# Designing a minibinder against urease

The target is a eukaryotic urease.

Target sequence: MKLSPREVEKLSLHNAGYLAQKRLARGLQLNYTEAVALIATQILEFVRDGDKTVAELMDLGKQLLGRRQVLPAVPHLLHTVQVEGTFPDGTKLITVHDAIASEDGNLKLALHGSFLPGRE

Starting binder sequence: SDDEAADDVELSANEHGQRLLRLLVRALARLAQGDERGARRAFRRIFRLMRANPQHRELIRQAMDFARDVFADNELAMDLLRQQ

Here is the predicted structure of the unmutated complex.
């Protein structure tokens, strides 16, 4: 069985997101690249769950990581995350604005689907 | 106002950072498929993008830290990263 290049890139993004989740679960602060990878993969995970609209996913993306979960420079550097999600009715662009907006993220949401125990 | 100056820098930095992640993911995919030529091409694009935007030093450093973690067990990738 051969996977298409797009399918392999999707699996590789998922792997990058899981690496970020492991660091988050250990209580480490994420760098910019790790934070974007985590947010992008979690949005896609919730798309696959099938019970949320684009608007709900945009709002959820703002809840994943807070200022305490990322390196000090990241909230200033990271404003938006754009992810293309495949819904039953087509592919849609999900844009998370103000991705790091709170002091603390929701670790249950950020680690959803990973089965990693959060430290808090 | 300060908002306009911050938007110019932040919008430019944000696009640069996300393009770097996209290219790093592509490099991972090419290596997973055993496509050495495709992987070399993806790394050349990463380094070209980094050299073209030296003003984003912190984003470049963080992307390189991520790359070293992700590619630690891949000899080709680590060789390409060292060729900086």
């Amino acid at each position: 069985m051969k996977l298409s290049p797009r399918e392999v890139e999707k699996l590789s993004l998922h792997n990058a997101g899981y690496l970020a989740q492991k660091r988050l679960a250990r209580g480490l602060q994420l760098n910019y690249t790790e934070a974007v990878a985590l947010i992008a993969t979690q949005i896609l995970e919730f798309v696959r769950d099938g019970d949320k609209t684009v608007a709900e996913l945009m709002d959820l993306g703002k809840q994943l990581l807070g200022r305490r979960q990322v390196l000090p420079a990241v909230p200033h550097l990271l404003h938006t995350v754009q992810v293309e999600g495949t819904f039953p009715d087509g592919t849609k662009l999900i844009t998370v604005h103000d991705a790091i907006a709170s002091e603390d993220g929701n670790l249950k949401l950020a680690l959803h689907g990973s089965f990693l125990p959060g430290r808090e | 106002s300060d908002d306009e100056a911050a938007d110019d820098v932040e919008l430019s930095a944000n696009e640069h950072g996300q393009r770097l992640l996209r290219l790093l993911v592509r490099a991972l995919a090419r290596l997973a498929q055993g496509d050495e030529r495709g992987a070399r091409r993806a790394f050349r694009r990463i380094f070209r993008l980094m050299r073209a935007n030296p003003q984003h030093r912190e984003l470049i450093r963080q992307a390189m830290d991520f790359a070293r973690d992700v590619f630690a067990d891949n000899e080709l990738a680590m060789d390409l990263l060292r060729q900086q």

All structures here are computed, and every verdict on binding comes from a prediction about the interface, not from a measurement.

## Mutant 1

Problem: What happens when the binder changes from G to L at position 17 and Q to R at position 62?

Solution: The mutant is expected to be a much weaker binder. G17, in helix 2, only grazes target Y32, while Q62, in helix 4, hydrogen-bonds with target N31 and the Y32 backbone. Larger side chains may crowd this patch, but no reliable complex emerges to show it. The starting design remains the running best.

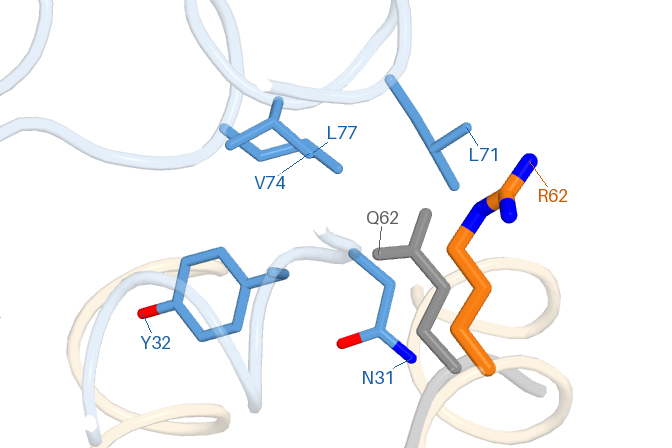
Q to R at position 62 near target N31 and Y32, with the old side chain gray, the new one orange and target residues blue. Each close-up shows one of several predicted models, with close polar atoms joined by dashes; the text goes by what most predictions agree on, which may be fewer bonds.

## Mutant 2

Problem: How does helix 2 respond to R to Y at position 30 and Q to A at position 33?

Solution: The pair is predicted to impair binding and is dropped. Binder R30 forms a salt bridge with target E9, and Q33 rests against target V8. Tyrosine lacks the positive charge and alanine has less reach, so either could matter, though the mutant's placement is uncertain.

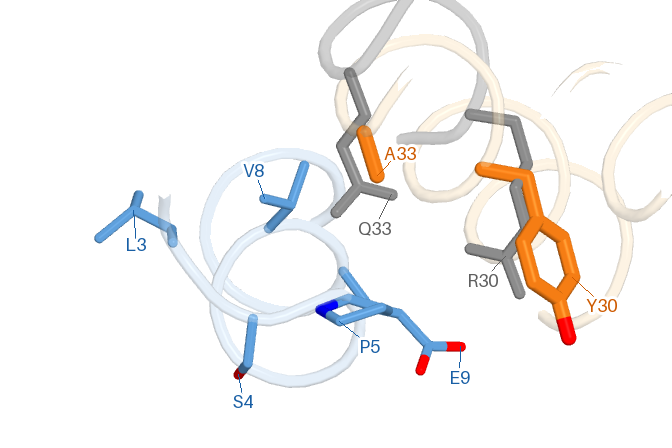
R to Y at position 30 and Q to A at position 33, with target V8 and E9.

## Mutant 3

Problem: What follows from L to H at position 28, L to F at position 59 and D to Y at position 65?

Solution: Together they are predicted to be highly damaging, and none is kept. Binder L59 sits against target Y32 and L77, while L28 and D65 merely brush target S12 and N31, respectively. Each change introduces a rigid ring, but without a dependable pose none can be singled out.

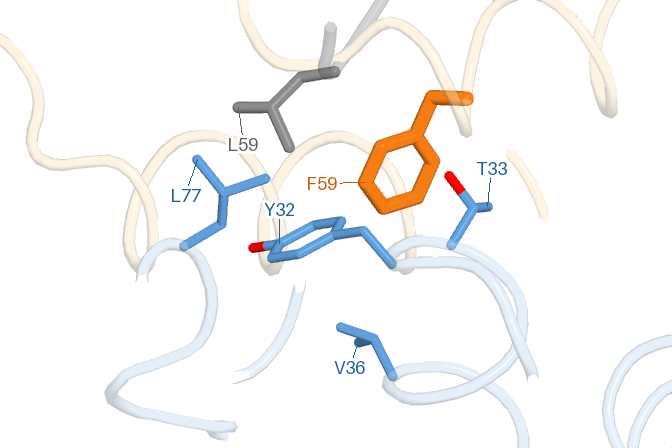
L to F at position 59, with target Y32 and L77.

## Mutant 4

Problem: What comes of L to R at position 24 with A to V at position 63?

Solution: Binding is predicted to be severely impaired, so the running best stands. Both binder residues lightly touch target T33, from helices 2 and 4. The new arrangement is unclear, but this spot may lack room for a long, charged arginine or a branched valine.

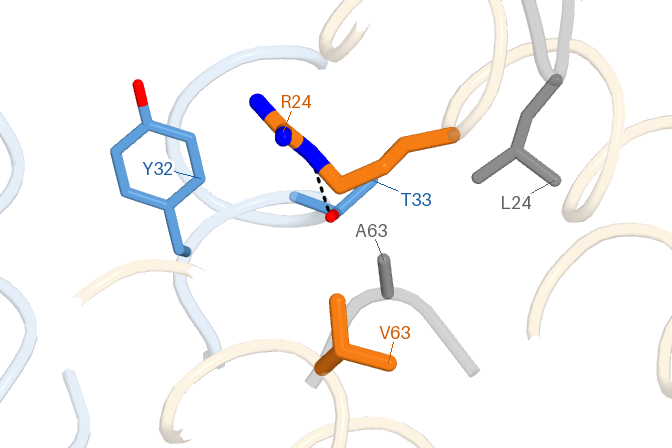
L to R at position 24 and A to V at position 63, with target Y32 and T33.

## Mutant 5

Problem: How does the binder fare with Q to R at position 18 and A to F at position 63?

Solution: A far weaker binder is expected, and it is set aside. Binder Q18 leans on target V36 and hydrogen-bonds to the backbone of strand residues T80 and Q82. Its amide both donates and accepts hydrogen bonds, whereas arginine's side chain only donates. Phenylalanine also adds bulk near target T33. No trustworthy pose separates these explanations.

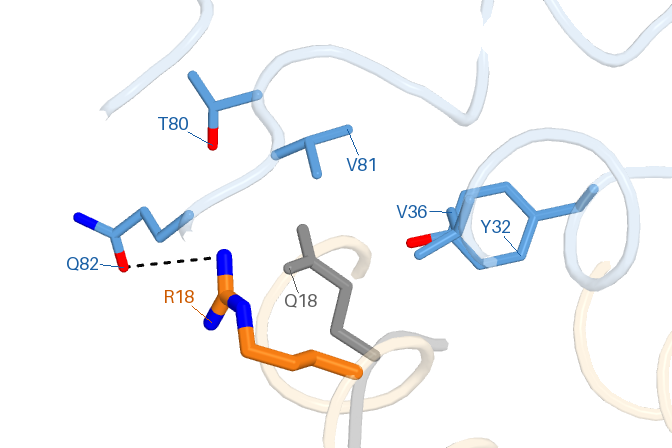
Q to R at position 18, with target V36, T80 and Q82.

## Mutant 6

Problem: What is the effect of G to L at position 17 alongside D to E at position 69?

Solution: The changes are predicted to be very damaging and are discarded. Binder D69 pairs with target R23 but also lies near the like-charged target E34, and glutamate keeps that charge on a longer arm. The complex cannot be placed reliably. L17 recurs from mutant 1, raising suspicion of crowding at target Y32.

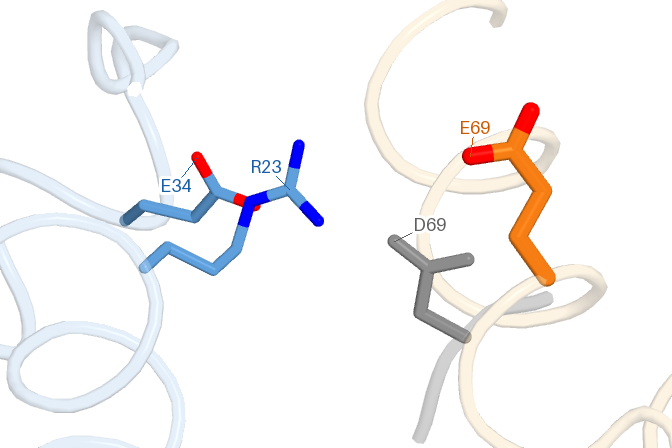
D to E at position 69, with target R23 and E34.

## Mutant 7

Problem: What do E to R at position 10, in a loop, and A to V at position 42, in helix 3, do to the binder?

Solution: They are predicted to improve binding, and this mutant becomes the running best. Neither position touches the target consistently, before or after, so contacts do not explain the gain. An indirect effect of the reversed charge or the larger hydrophobic side chain is possible. R10 and V42 are carried forward.

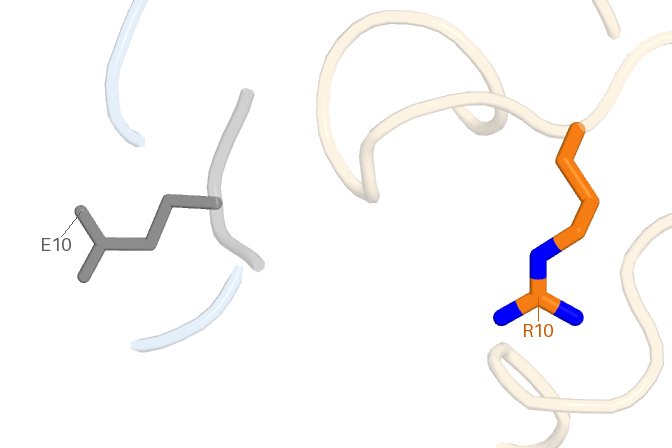
E to R at position 10, with no target residue near enough to be drawn.

## Mutant 8

Problem: How does helix 2 take L to I at position 21 and V to N at position 25?

Solution: The result is expected to be a much weaker binder than the running best, and is rejected. Binder L21 nestles against target T33, V36 and A37, and V25 against target E9, S12 and L13. Isoleucine moves a branch toward the backbone, and asparagine puts a polar amide into a nonpolar contact. Either might spoil the fit, though the new pose is unresolved.

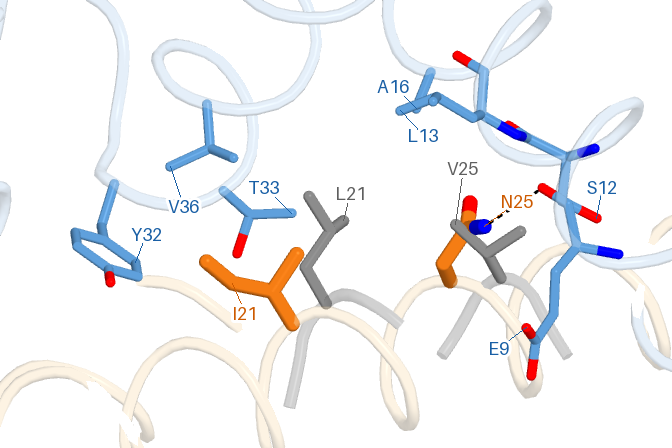
L to I at position 21 and V to N at position 25, with target S12, L13, T33 and V36.

## Mutant 9

Problem: What results from N to Y at position 14, A to L at position 32 and Q to L at position 33?

Solution: This trio is predicted to impair binding greatly and goes no further. Binder N14 hydrogen-bonds to target Y32 and T80, including the T80 backbone, an arrangement a bulky tyrosine is unlikely to copy. Binder A32 skims target V8, and Q33 lies against it. With no credible complex, the loss cannot be pinned on position 14.

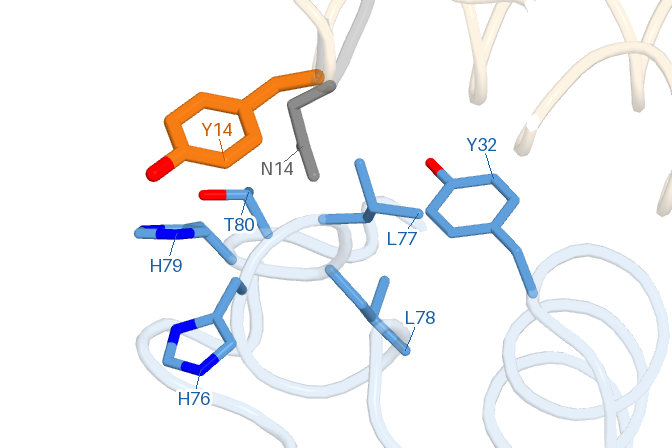
N to Y at position 14, with target Y32, H79 and T80.

## Mutant 10

Problem: What if L to I at position 21 is combined with R to Y at position 30?

Solution: The combination is predicted to be strongly damaging, leaving the running best in place. It reshapes the side chain facing target T33, V36 and A37 and removes a charge that pairs with target E9. No clear binding arrangement emerges. Both changes have appeared in earlier setbacks, but neither has been tested alone.

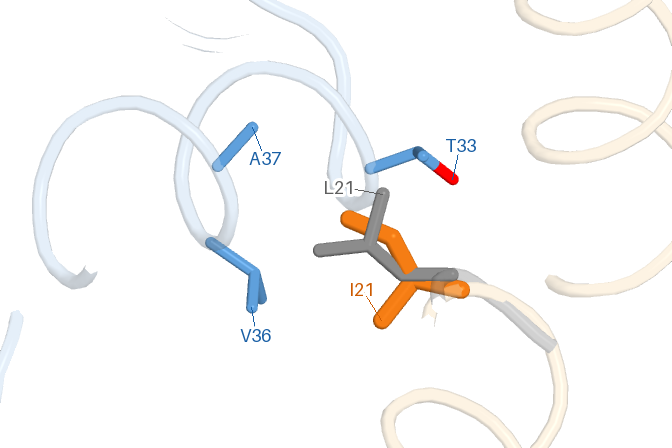
L to I at position 21, with target T33, V36 and A37.

## Mutant 11

Problem: Where do G to A at position 17 and D to W at position 69 lead?

Solution: They give what is expected to be a far weaker binder, and neither is retained. In the running best, D69 is near target E34 without a steady salt bridge to R23. Tryptophan removes the like charge but adds a large ring system. Alanine adds just a methyl near target Y32, which might already be too much, although the pose is too uncertain to tell.

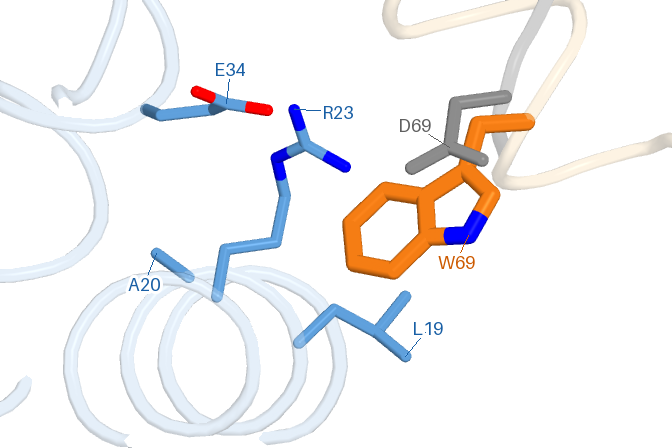
D to W at position 69, with target R23 and E34.

## Mutant 12

Problem: How do L to N at position 21, A to V at position 29 and F to M at position 66 affect the binder?

Solution: A large impairment of binding is predicted, and all are dropped. Binder L21 covers target T33, V36 and A37, A29 fits against target V8 and E9, and F66 lies over target A16, T33 and E34. The changes add polarity, add a branch and remove a flat ring, respectively. Any could disturb packing, and no firm pose distinguishes them.

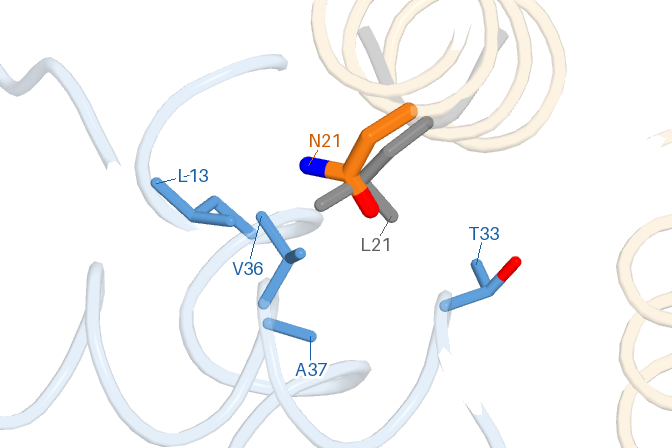
L to N at position 21, with target T33, V36 and A37.

## Mutant 13

Problem: What happens with V to I at position 25, L to M at position 28 and Q to H at position 62?

Solution: This mutant is expected to be a much stronger binder and becomes the running best, with all three changes kept. Binder I25 retains valine's contacts with target E9, S12 and L13, and M28 lies against target S12 as leucine does in mutant 7. H62 preserves the hydrogen bonds to target N31 and the Y32 backbone and adds packing against Y32.

Nearby, binder A63 gains a backbone hydrogen bond with target T33, while F66 loses touch with target E34. A polar ring at 62 and a slightly larger hydrophobe at 25 plausibly tighten the fit, but the credit belongs to the set.

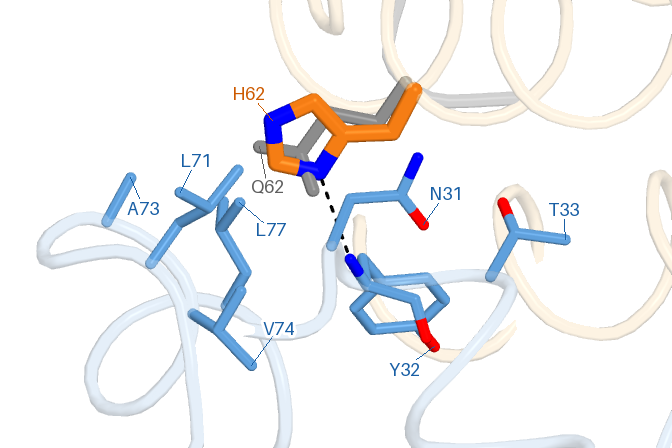
Q to H at position 62, with target N31, Y32 and T33.

## Mutant 14

Problem: What is the outcome of R to M at position 26, R to W at position 30 and A to L at position 32?

Solution: The set is predicted to be damaging and is not adopted. Both binder arginines lose their salt bridges to target E9: M26 hardly reaches it, and W30 has no lasting target contact. Binder A29 also loses its backbone hydrogen bond with target S12. L32 now packs against target V8 and F66 regains target E34, but this extra packing apparently cannot offset the lost polar interactions.

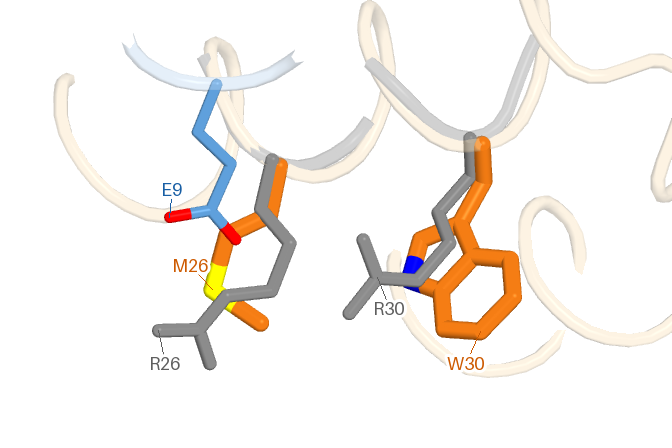
R to M at position 26 and R to W at position 30, with target E9.

## Mutant 15

Problem: How does the design respond to A to L at position 13 and H to R at position 62?

Solution: Binding is predicted to be sharply impaired, so the running best is unchanged. Binder A13 just touches target Y32, where leucine adds bulk, and arginine replaces the ring fitted against target N31 and Y32. As with R62 in mutant 1, no convincing pose forms, hinting that a long cationic side chain suits this site poorly.

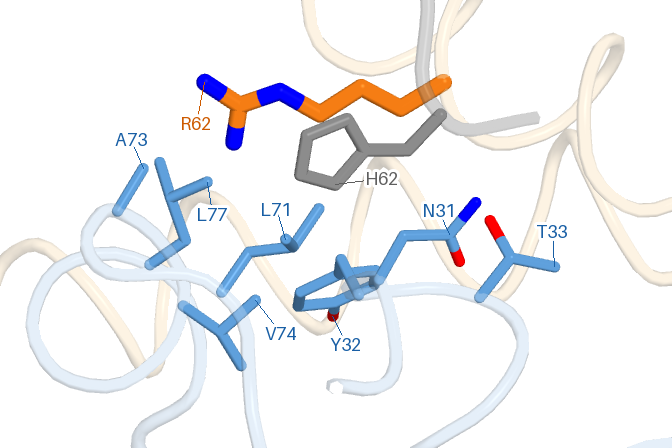
H to R at position 62, with target N31 and Y32.

## Mutant 16

Problem: What comes of L to F at position 59 and H to S at position 62, both in helix 4?

Solution: The expectation is a much weaker binder, and the pair is discarded. Binder F59 still meets target Y32 and L77, and binder E58 gains contact with L77. S62 still touches target N31 and Y32 and hydrogen-bonds to the Y32 backbone, but the backbone hydrogen bond with N31 disappears. Serine may fill the site less well, though these modest differences do not fully explain so large a drop.

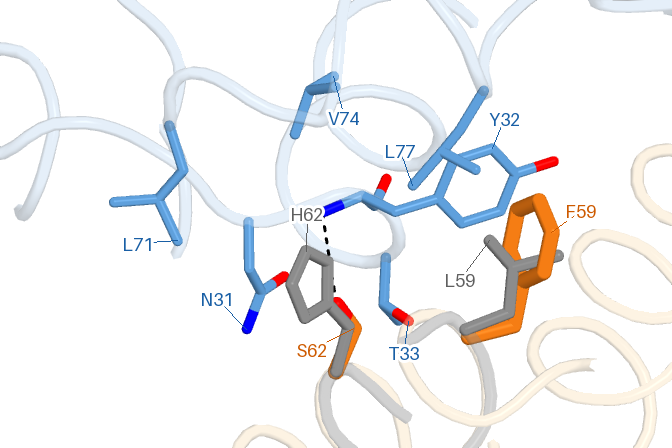
L to F at position 59 and H to S at position 62, with target N31, Y32 and L77.

## Mutant 17

Problem: What follows from A to I at position 29 and A to E at position 63?

Solution: These changes are predicted to be severely damaging and are left behind. Binder A29 sits against target V8 and E9, with a backbone hydrogen bond involving target S12, and A63 makes a similar bond with target T33. Such close approaches probably need small side chains. The mutant has no reliable pose, but the idea fits the earlier V29, V63 and F63 mutants.

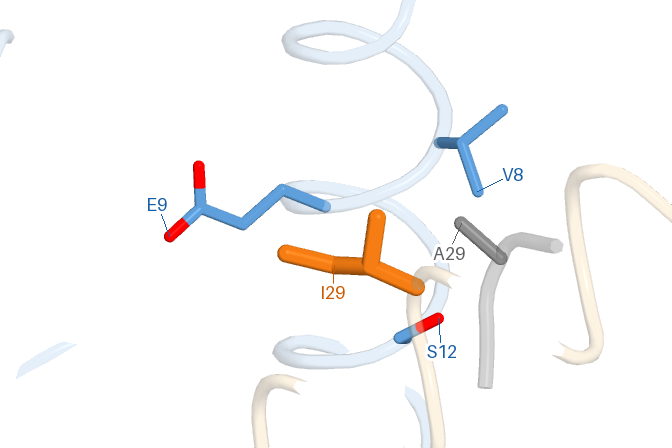
A to I at position 29, with target V8, E9 and S12.

## What this target wants

The overall best is mutant 13, expected to be a much stronger binder than the start, with a confidently modelled interface. It carries R10, I25, M28, V42 and H62.

Final binder sequence: SDDEAADDVRLSANEHGQRLLRLLIRAMARLAQGDERGARRVFRRIFRLMRANPQHRELIRHAMDFARDVFADNELAMDLLRQQ

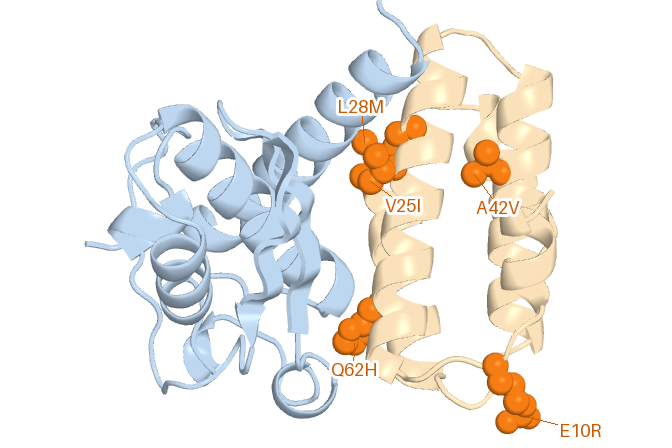
The final complex, with the target pale blue, the binder pale orange and side chains that differ from the start as orange spheres.

The predictions favor an interface carried by binder helices 2 and 4. On helix 2, they favor the amides N14 and Q18 for hydrogen bonds to the target backbone from H79 to Q82. Hydrophobic L21 covers target T33, V36 and A37, while I25 and M28 meet the target helix around S12. Positively charged R26 and R30 pair with target E9, and Q33 rests on target V8. On helix 4, they favor the polar ring of H62 at target N31 and Y32, with hydrophobic L59 against target Y32 and L77, and F66 against target A16 and T33.

The predictions disfavor enlarging binder G17, A29 or A63, putting asparagine at 21 or 25 or isoleucine at 21, removing the charges facing target E9, and placing arginine or serine at 62. Because every mutant combines changes, these preferences are inferences about individual positions.